Refining a nanobody against a DUF234 domain

The surface this nanobody covers is largely hydrophobic: the face of several beta strands, an adjoining helical stretch and the target's C-terminal tail. The target is a DUF234 domain-containing protein from Euryarchaeota. All structures and outcomes described here come from computation, and none has been measured in an experiment.

Target sequence: MGRWWHKGEEIDIVALNKETREIAIFECKWSRVDEKRAERILDSLKNKAPLLKWYNGKRKEYYGVVGKTIEGKENLREKGYLVFDLKDLESVSF

Starting nanobody: QVQLVESGGGLVQAGGSLRLSCAASGSISIINIMGWYRQAPGKQRELVAAIFPLGGIKYADSVKGRFTLSRDNAKNTVYLQMNSLKPEDTAVYYCNVLSIRRYWGQGTQVTVSS

Structure prediction before any mutation:
């Protein structure tokens, strides 16, 4: 897991699993993030993903945001995004 | 499909130690929140400790200084070292993983006798 930089582009976190050919690409915003801002961040990550040259077209890609609070997490998760905030530690449904 | 396998529970005298482990298998993102919750009879399931993808760890106030959470990312496994155990720590301990979905283990009983 590490920070990535290429040709003026930055990604806060890139994580790889070589056995499963999975890649996860994250932005960290340690602040309040409303849903519209989260979507813009996630769209930006999707546009940057092709620049990471590692099994392109033959890998499973995940995009995510980690923040202090993130609004609209359920809707974002329904779209397949990885979104995490501090409230996730308090949310327990049985 | 994700499967969580918990181990390390049991009966221990007050002041003793236990180490819980939870191994996650199946189709799970390598980026997740992993941790432990516990539930005593008649109470709600409560957070014990969890580790964020970026390495931040949150502990419940009642266990700070006594419990230590760690993660082995290569094995998708979390460990909970429980020291200075008290009777009020008696509960079923559940492993939890949050990625796109939230997954729960079957639970492991921890019983602390006085």
């Amino acid at each position: 897991m590490g920070r990535w930089w290429h040709k003026g582009e930055e990604i806060d976190i890139v994580a790889l699993n070589k056995e499963t050919r999975e890649i996860a690409i994250f932005e960290c915003k340690w602040s309040r993030v409303d849903e519209k801002r989260a979507e813009r961040i996630l769209d930006s990550l999707k546009n940057k993903a092709p620049l990471l040259k590692w099994y392109n077209g033959k890998r499973k890609e995940y995009y995510g945001v980690v923040g202090k609070t993130i609004e609209g997490k359920e809707n974002l998760r329904e779209k397949g995004y990885l979104v995490f905030d501090l409230k996730d530690l308090e949310s327990v449904s049985f | 499909q994700v499967q969580l396998v918990e181990s390390g529970g049991g009966l221990v005298q007050a002041g003793g130690s236990l180490r819980l482990s939870c191994a996650a298998s199946g189709s799970i993102s390598i980026i997740n929140i992993m941790g432990w919750y516990r539930q005593a009879p008649g109470k709600q399931r409560e957070l014990v400790a969890a580790i964020f993808p970026l390495g931040g760890i949150k502990y419940a106030d009642s266990v700070k200084g006594r419990f230590t959470l760690s993660r082995d990312n290569a094995k998708n496994t979390v460990y909970l070292q429980m020291n200075s155990l008290k009777p009020e720590d008696t509960a079923v301990y559940y492993c939890n993983v949050l990625s796109i979905r939230r997954y729960w283990g079957q639970g492991t009983q921890v019983t602390v006798s006085s």

Residues are numbered sequentially along each chain, without an antibody numbering scheme. At the start, the binder's CDR1 and CDR2 loops lie against target strand residues such as Ile13, Phe26 and Phe84. CDR3 reaches Arg77, Leu82 and Asp88, while the framework meets Leu89 and the tail at Val92 and Phe94. Each round makes one swap in the current lead, the best design so far.

Round 1 makes R102K in CDR3, and the variant is predicted to bind the target worse. Arg102 hydrogen bonds to the backbone of the target's Asp88, whereas the lysine variant has no reliable modelled pose. Lysine keeps the positive charge but lacks arginine's flat, hydrogen-bonding guanidinium group, so charge alone seems insufficient. Arg102 stays.

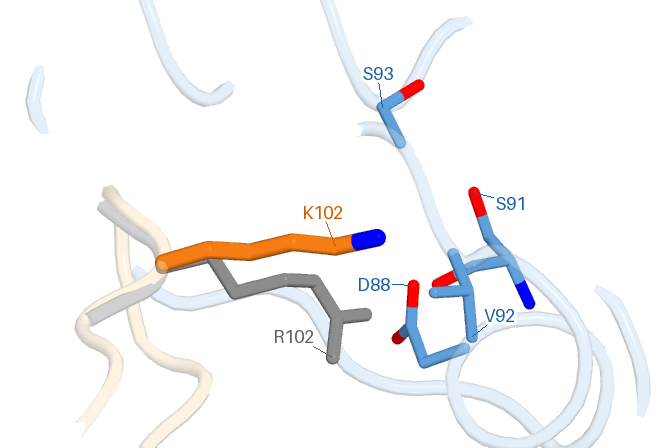
R102K, laid onto the earlier design's pose near Asp88 and Val92, with the old side chain gray, the new one orange and target residues blue. Each close-up shows one of several predicted models, with close polar atoms joined by dashes; only those that persist from model to model count as bonds in the text.

Round 2 makes I100L, also in CDR3, and predicted affinity is higher than the current lead's. Ile100 rests against the target's Gly80 and Leu82. Leu100 keeps both and also reaches Arg77. Leucine is the same size but branches farther from the backbone, which probably puts its bulk where this patch can use it. The swap is carried forward.

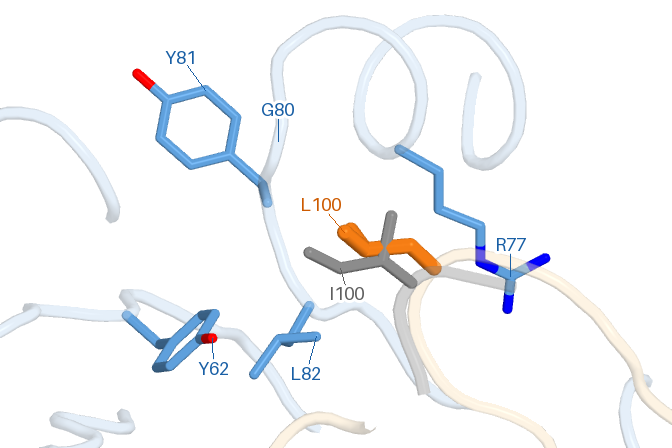
I100L beside the target's Arg77, Gly80 and Leu82.

Round 3 makes S29T in CDR1, and of the two designs, the variant is the better predicted binder. In the current lead, Ser29 touches the target's Leu82, while Thr29 touches Tyr62 as well. Threonine's extra methyl group plausibly suits these hydrophobic neighbors. In the framework, Arg45 trades a hydrogen bond with the target's Ser91 for a backbone pairing with Val92. Thr29 joins the lead.

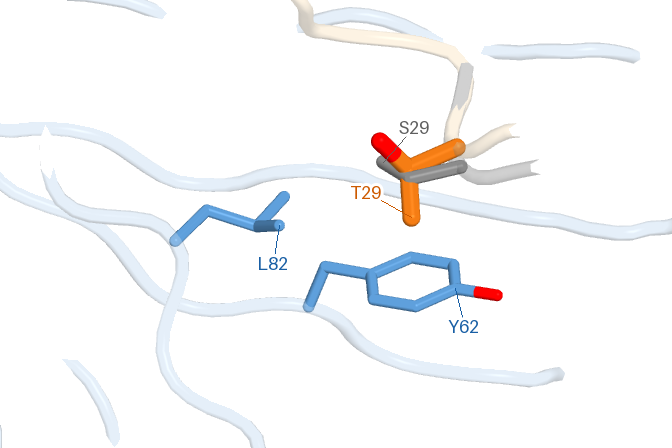
S29T beside the target's Tyr62 and Leu82.

Round 4 introduces R102Y, and the complex is expected to be far less stable. Like arginine, Tyr102 hydrogen bonds to the backbone of the target's Asp88, and it adds a further bond to that residue. However, the positive charge is gone, as are the binder's Ile30 contact with Glu22 and Arg45 pairing with Val92. An added hydrogen bond apparently cannot make up for the lost arginine, and the swap is dropped.

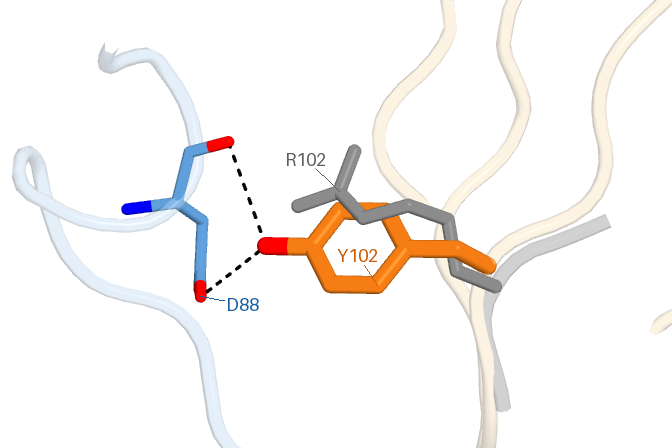
R102Y beside the target's Asp88.

Round 5 tries R102N, which falls far behind the current lead in predicted binding. Arginine's bond to the target's Asp88 backbone gives way to a complex that cannot be modelled with confidence. Asparagine can donate hydrogen bonds, but it is neutral and may be too short for this site. The lead is unchanged.

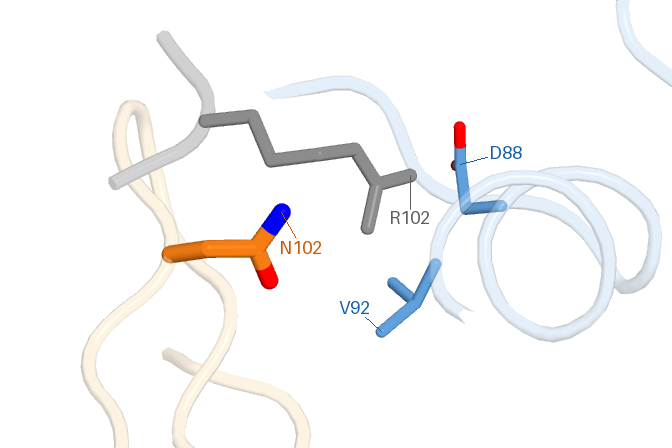
R102N near the target's Asp88 and Val92.

Round 6 makes R102E, and the variant is predicted to bind far worse. Again, no dependable pose emerges. Glutamate cannot donate a hydrogen bond as arginine does, and it would bring negative charge toward the target's acidic Asp88. Together, the swaps here suggest that both charge and the guanidinium group matter, with lysine costing least. Arg102 remains.

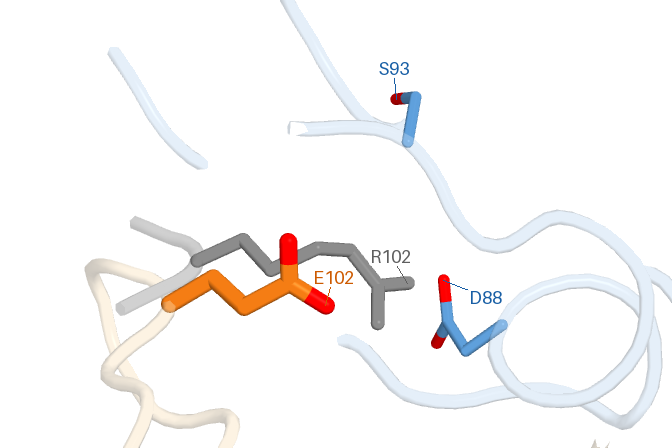
R102E near the target's Asp88 and Ser93.

Round 7 makes A50I in CDR2, and predicted affinity is much lower. Ala50 only grazes the target's Leu89, which might look like a gap worth filling, but the isoleucine variant finds no convincing placement. There may simply be no room for a bulky, branched side chain. Alanine is kept.

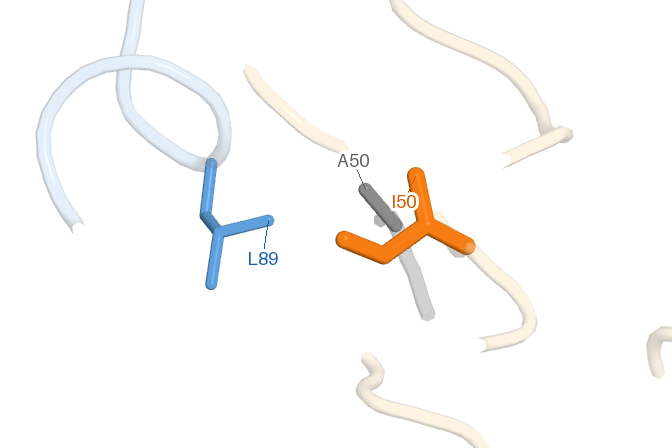
A50I beside the target's Leu89.

Round 8 makes L54V in CDR2, and neither variant nor current lead is the clearly better predicted binder. Leu54 sits against the target's Ile13 and Cys28, and Val54 keeps these and adds Phe26. The binder gains hydrophobic contacts through Ile33 and Phe52 but loses the Arg45 pairing with Val92. This patch seems to tolerate a smaller hydrophobic residue without rewarding it, so Leu54 stays.

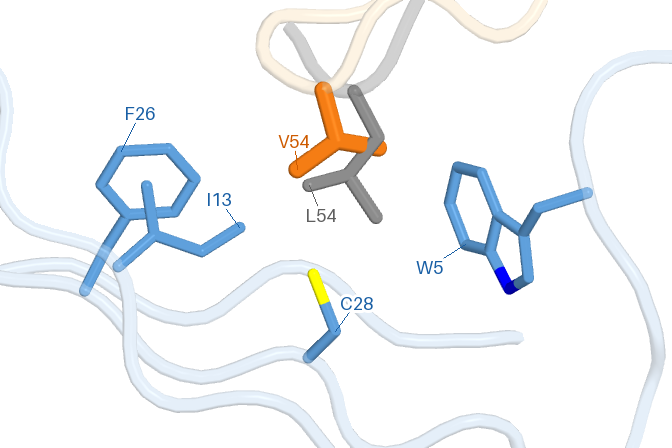
L54V among the target's Ile13, Phe26 and Cys28.

Round 9 introduces T29D, and the complex is expected to be far less stable. Thr29 lies against the target's Tyr62 and Leu82, but the aspartate variant's position is uncertain. Losing the methyl group and pressing a charge against hydrophobic side chains would both be costly, a likely explanation. The swap is discarded.

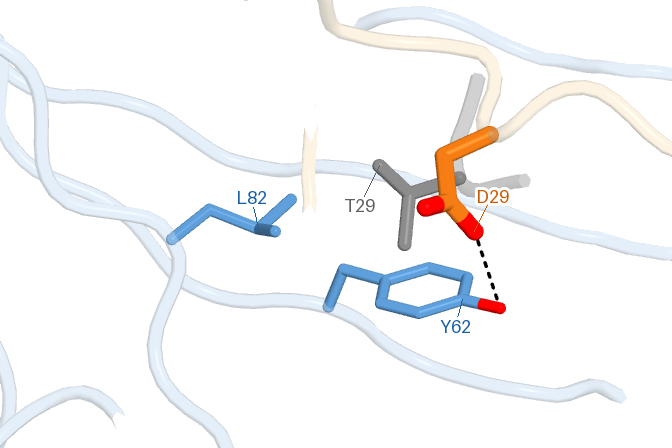
T29D beside the target's Tyr62 and Leu82.

Round 10 tries L98I in CDR3, which outperforms the current lead in predicted binding. Leu98 touches the target's Arg77, Phe84 and Asp88, and Ile98 gives up Arg77. The gains lie elsewhere: the binder's Ile30 meets Tyr62, Ile33 meets Asp88, and Tyr37 hydrogen bonds to the Glu90 backbone. Isoleucine's compact shape, branched at the beta carbon next to the backbone, may let the wider interface settle. Ile98 is carried forward.

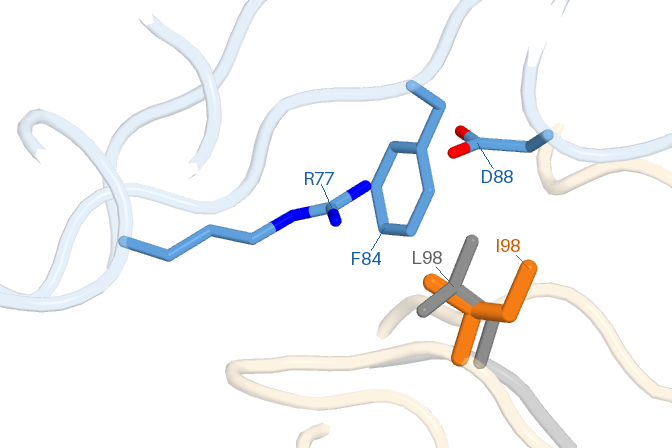
L98I among the target's Arg77, Phe84 and Asp88.

Round 11 makes I33M in CDR1, and the variant is predicted to bind worse. Both side chains contact the target's Phe84 and Asp88. The binder's Ile31 picks up Ala15, but Tyr37 loses its bond to Glu90. Flexible methionine may hold this spot less firmly than isoleucine, though the local contacts show no difference. Ile33 stays.

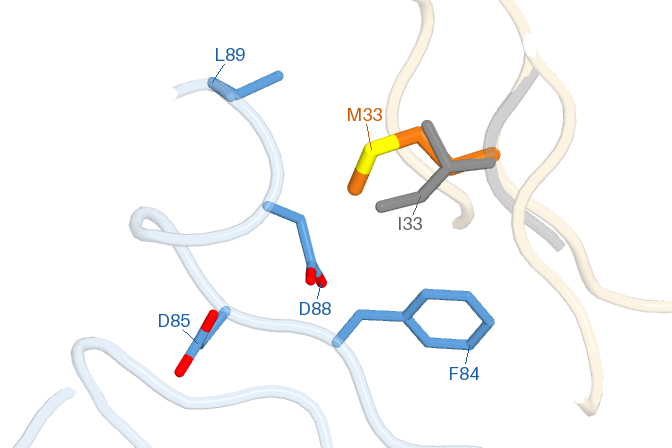
I33M near the target's Phe84, Asp88 and Leu89.

Round 12 makes T29S, restoring the original residue, and predicted affinity is much lower. Ser29 touches the target's Tyr62 and Leu82 just as threonine does, so its own contacts do not explain the drop. Elsewhere, the binder's Ile30 loses Tyr62, Ile33 loses Asp88 and Gln44 loses Ser91. Threonine's methyl group may help steady CDR1 as well as fill space. Thr29 is retained.

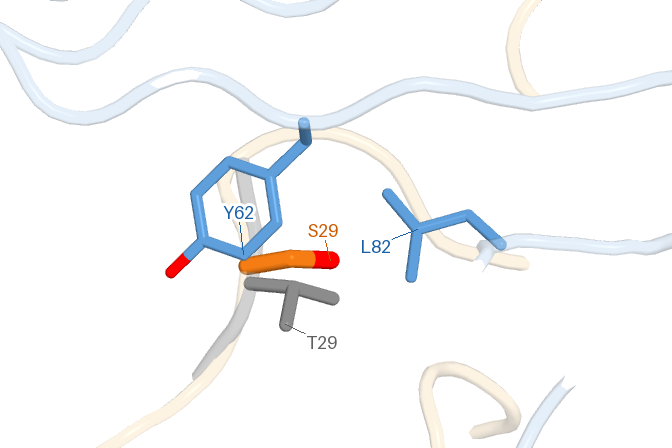
T29S beside the target's Tyr62 and Leu82.

Round 13 makes I30V in CDR1, and the current lead is by far the better predicted binder. Ile30 spreads across the target's Ala15, Leu16, Asn17, Glu22, Ile23, Ala24 and Tyr62, while Val30 reaches only Asn17 and Glu22. Valine is just one carbon smaller, but that reach appears necessary to engage the hydrophobic part of this site. The swap is dropped.

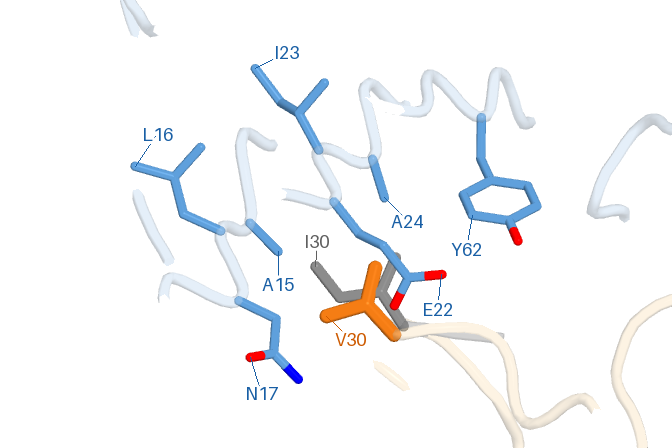
I30V among target residues including Ala15, Asn17, Glu22 and Tyr62.

Round 14 introduces L54F, and the complex is expected to be more stable. Leu54 now contacts the target's Ile13, Phe26 and Cys28. Phe54 gives up Cys28 but extends to Met1 and Val66, while the binder's Ile30 loses Ala15 and Leu47 loses Leu89. Since valine merely matched leucine, the broad aromatic ring probably covers hydrophobic surface that neither can fill. Phe54 joins the lead.

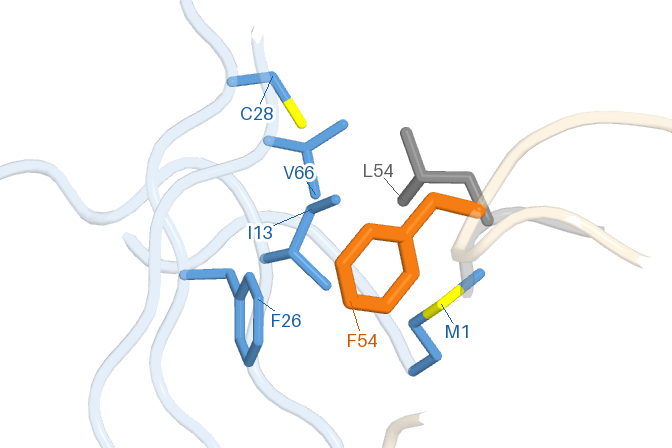
L54F among the target's Met1, Ile13, Phe26, Cys28 and Val66.

Round 15 tries F52K in CDR2, which roughly matches the current lead in predicted binding. Phe52 touches the target's Trp30, Val66, Phe84, Asp85 and Leu89, whereas Lys52 keeps only Leu89. The binder's Leu47 regains Leu89, and Ile33 loses Asp88. The contacts do not explain why giving up so much packing costs so little. With no gain, Phe52 stays.

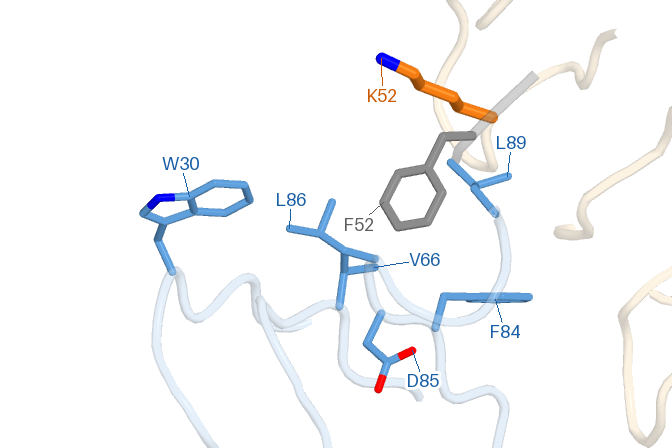
F52K near the target's Trp30, Phe84, Asp85 and Leu89.

Round 16 makes I31L in CDR1, and the variant is predicted to bind far worse. Ile31 touches only the target's Phe26, while Leu31 adds Ala24, Leu82 and Phe84. Yet the binder's Ile33 loses Asp88, Gln44 loses Ser91, and Tyr37 shifts its hydrogen bond from Glu90 to Leu89. Leucine may make its extra contacts by nudging the binder out of a better fit. Ile31 is kept.

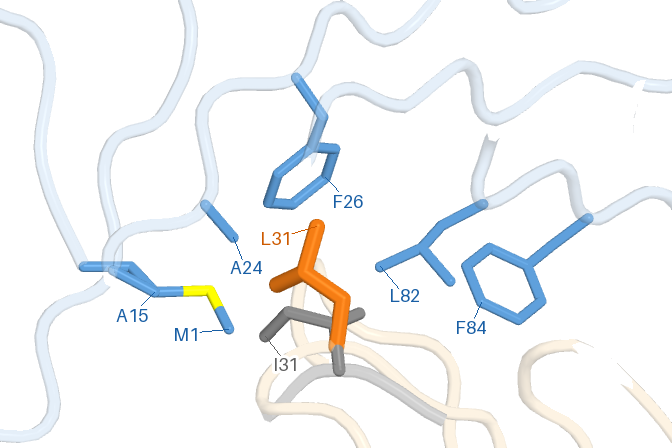
I31L among the target's Ala24, Phe26, Leu82 and Phe84.

Round 17 makes F52E, and predicted affinity is similar to the current lead's. The phenylalanine's broad packing shrinks to a glancing contact between Glu52 and the target's Leu89. Because opposite charges are both tolerated, this position probably contributes less than its contacts suggest. The lead is unchanged.

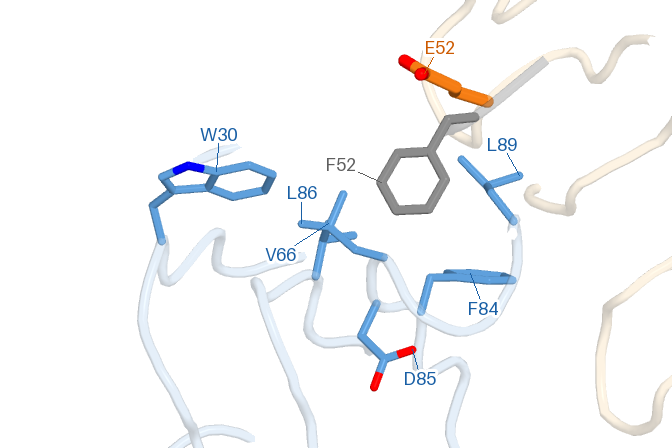
F52E near the target's Trp30, Phe84, Asp85 and Leu89.

Round 18 makes I98Y, and the current lead is the better predicted binder by a wide margin. Tyr98 keeps the target's Asp88 and hydrogen bonds to Arg77, but loses isoleucine's packing against Phe84. The contacts that Ile30, Ile33 and Tyr37 gained with L98I also disappear. The ring is probably too bulky to allow that fit, and Ile98 stays.

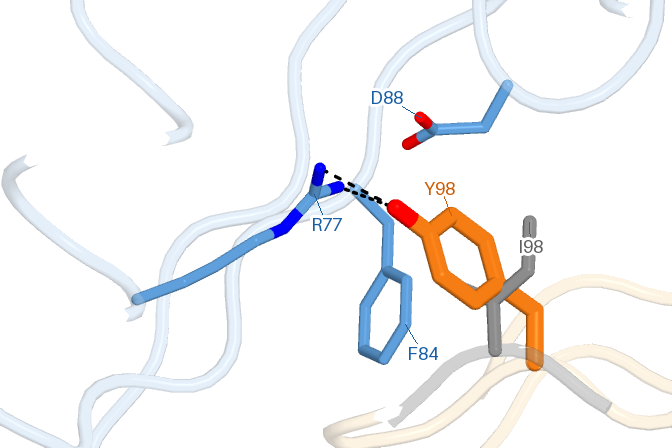
I98Y among the target's Arg77, Phe84 and Asp88.

The best design overall carries S29T, L54F, L98I and I100L. It is predicted to bind far better than the starting nanobody, with a confidently modelled interface.

Final nanobody: QVQLVESGGGLVQAGGSLRLSCAASGSITIINIMGWYRQAPGKQRELVAAIFPFGGIKYADSVKGRFTLSRDNAKNTVYLQMNSLKPEDTAVYYCNVISLRRYWGQGTQVTVSS

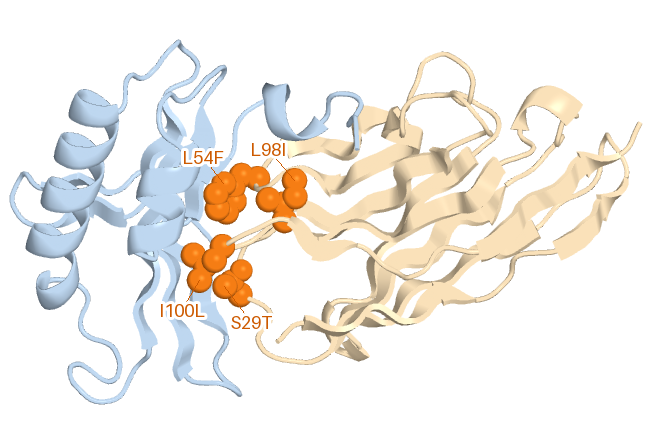
The final complex, with the target pale blue, the binder pale orange and side chains that differ from the start as orange spheres.

Against this target, the predictions favor precisely shaped hydrophobic side chains together with a key arginine. In CDR1, they favor Thr29 against the target's Tyr62 and Leu82, and isoleucine at binder positions 30, 31 and 33, where even similar residues lose ground. In CDR2, position 50 does better small and position 54 aromatic, over the target's Ile13, Phe26 and Val66, while position 52 accepts either charge. In CDR3, they favor compact Ile98 on the target's Phe84, Leu100 by Gly80 and Leu82, and Arg102 bonded to the Asp88 backbone. The binder's Tyr37, Gln44, Arg45 and Trp104 hold the target's C-terminal region in the model, though no swap tests them.

The predictions argue against replacing Arg102, putting serine or aspartate at position 29, shortening Ile30, or adding bulk at positions 50 and 98. They also discourage judging a swap by its new contacts alone, since a side chain can gain neighbors or a hydrogen bond while the modelled complex as a whole weakens.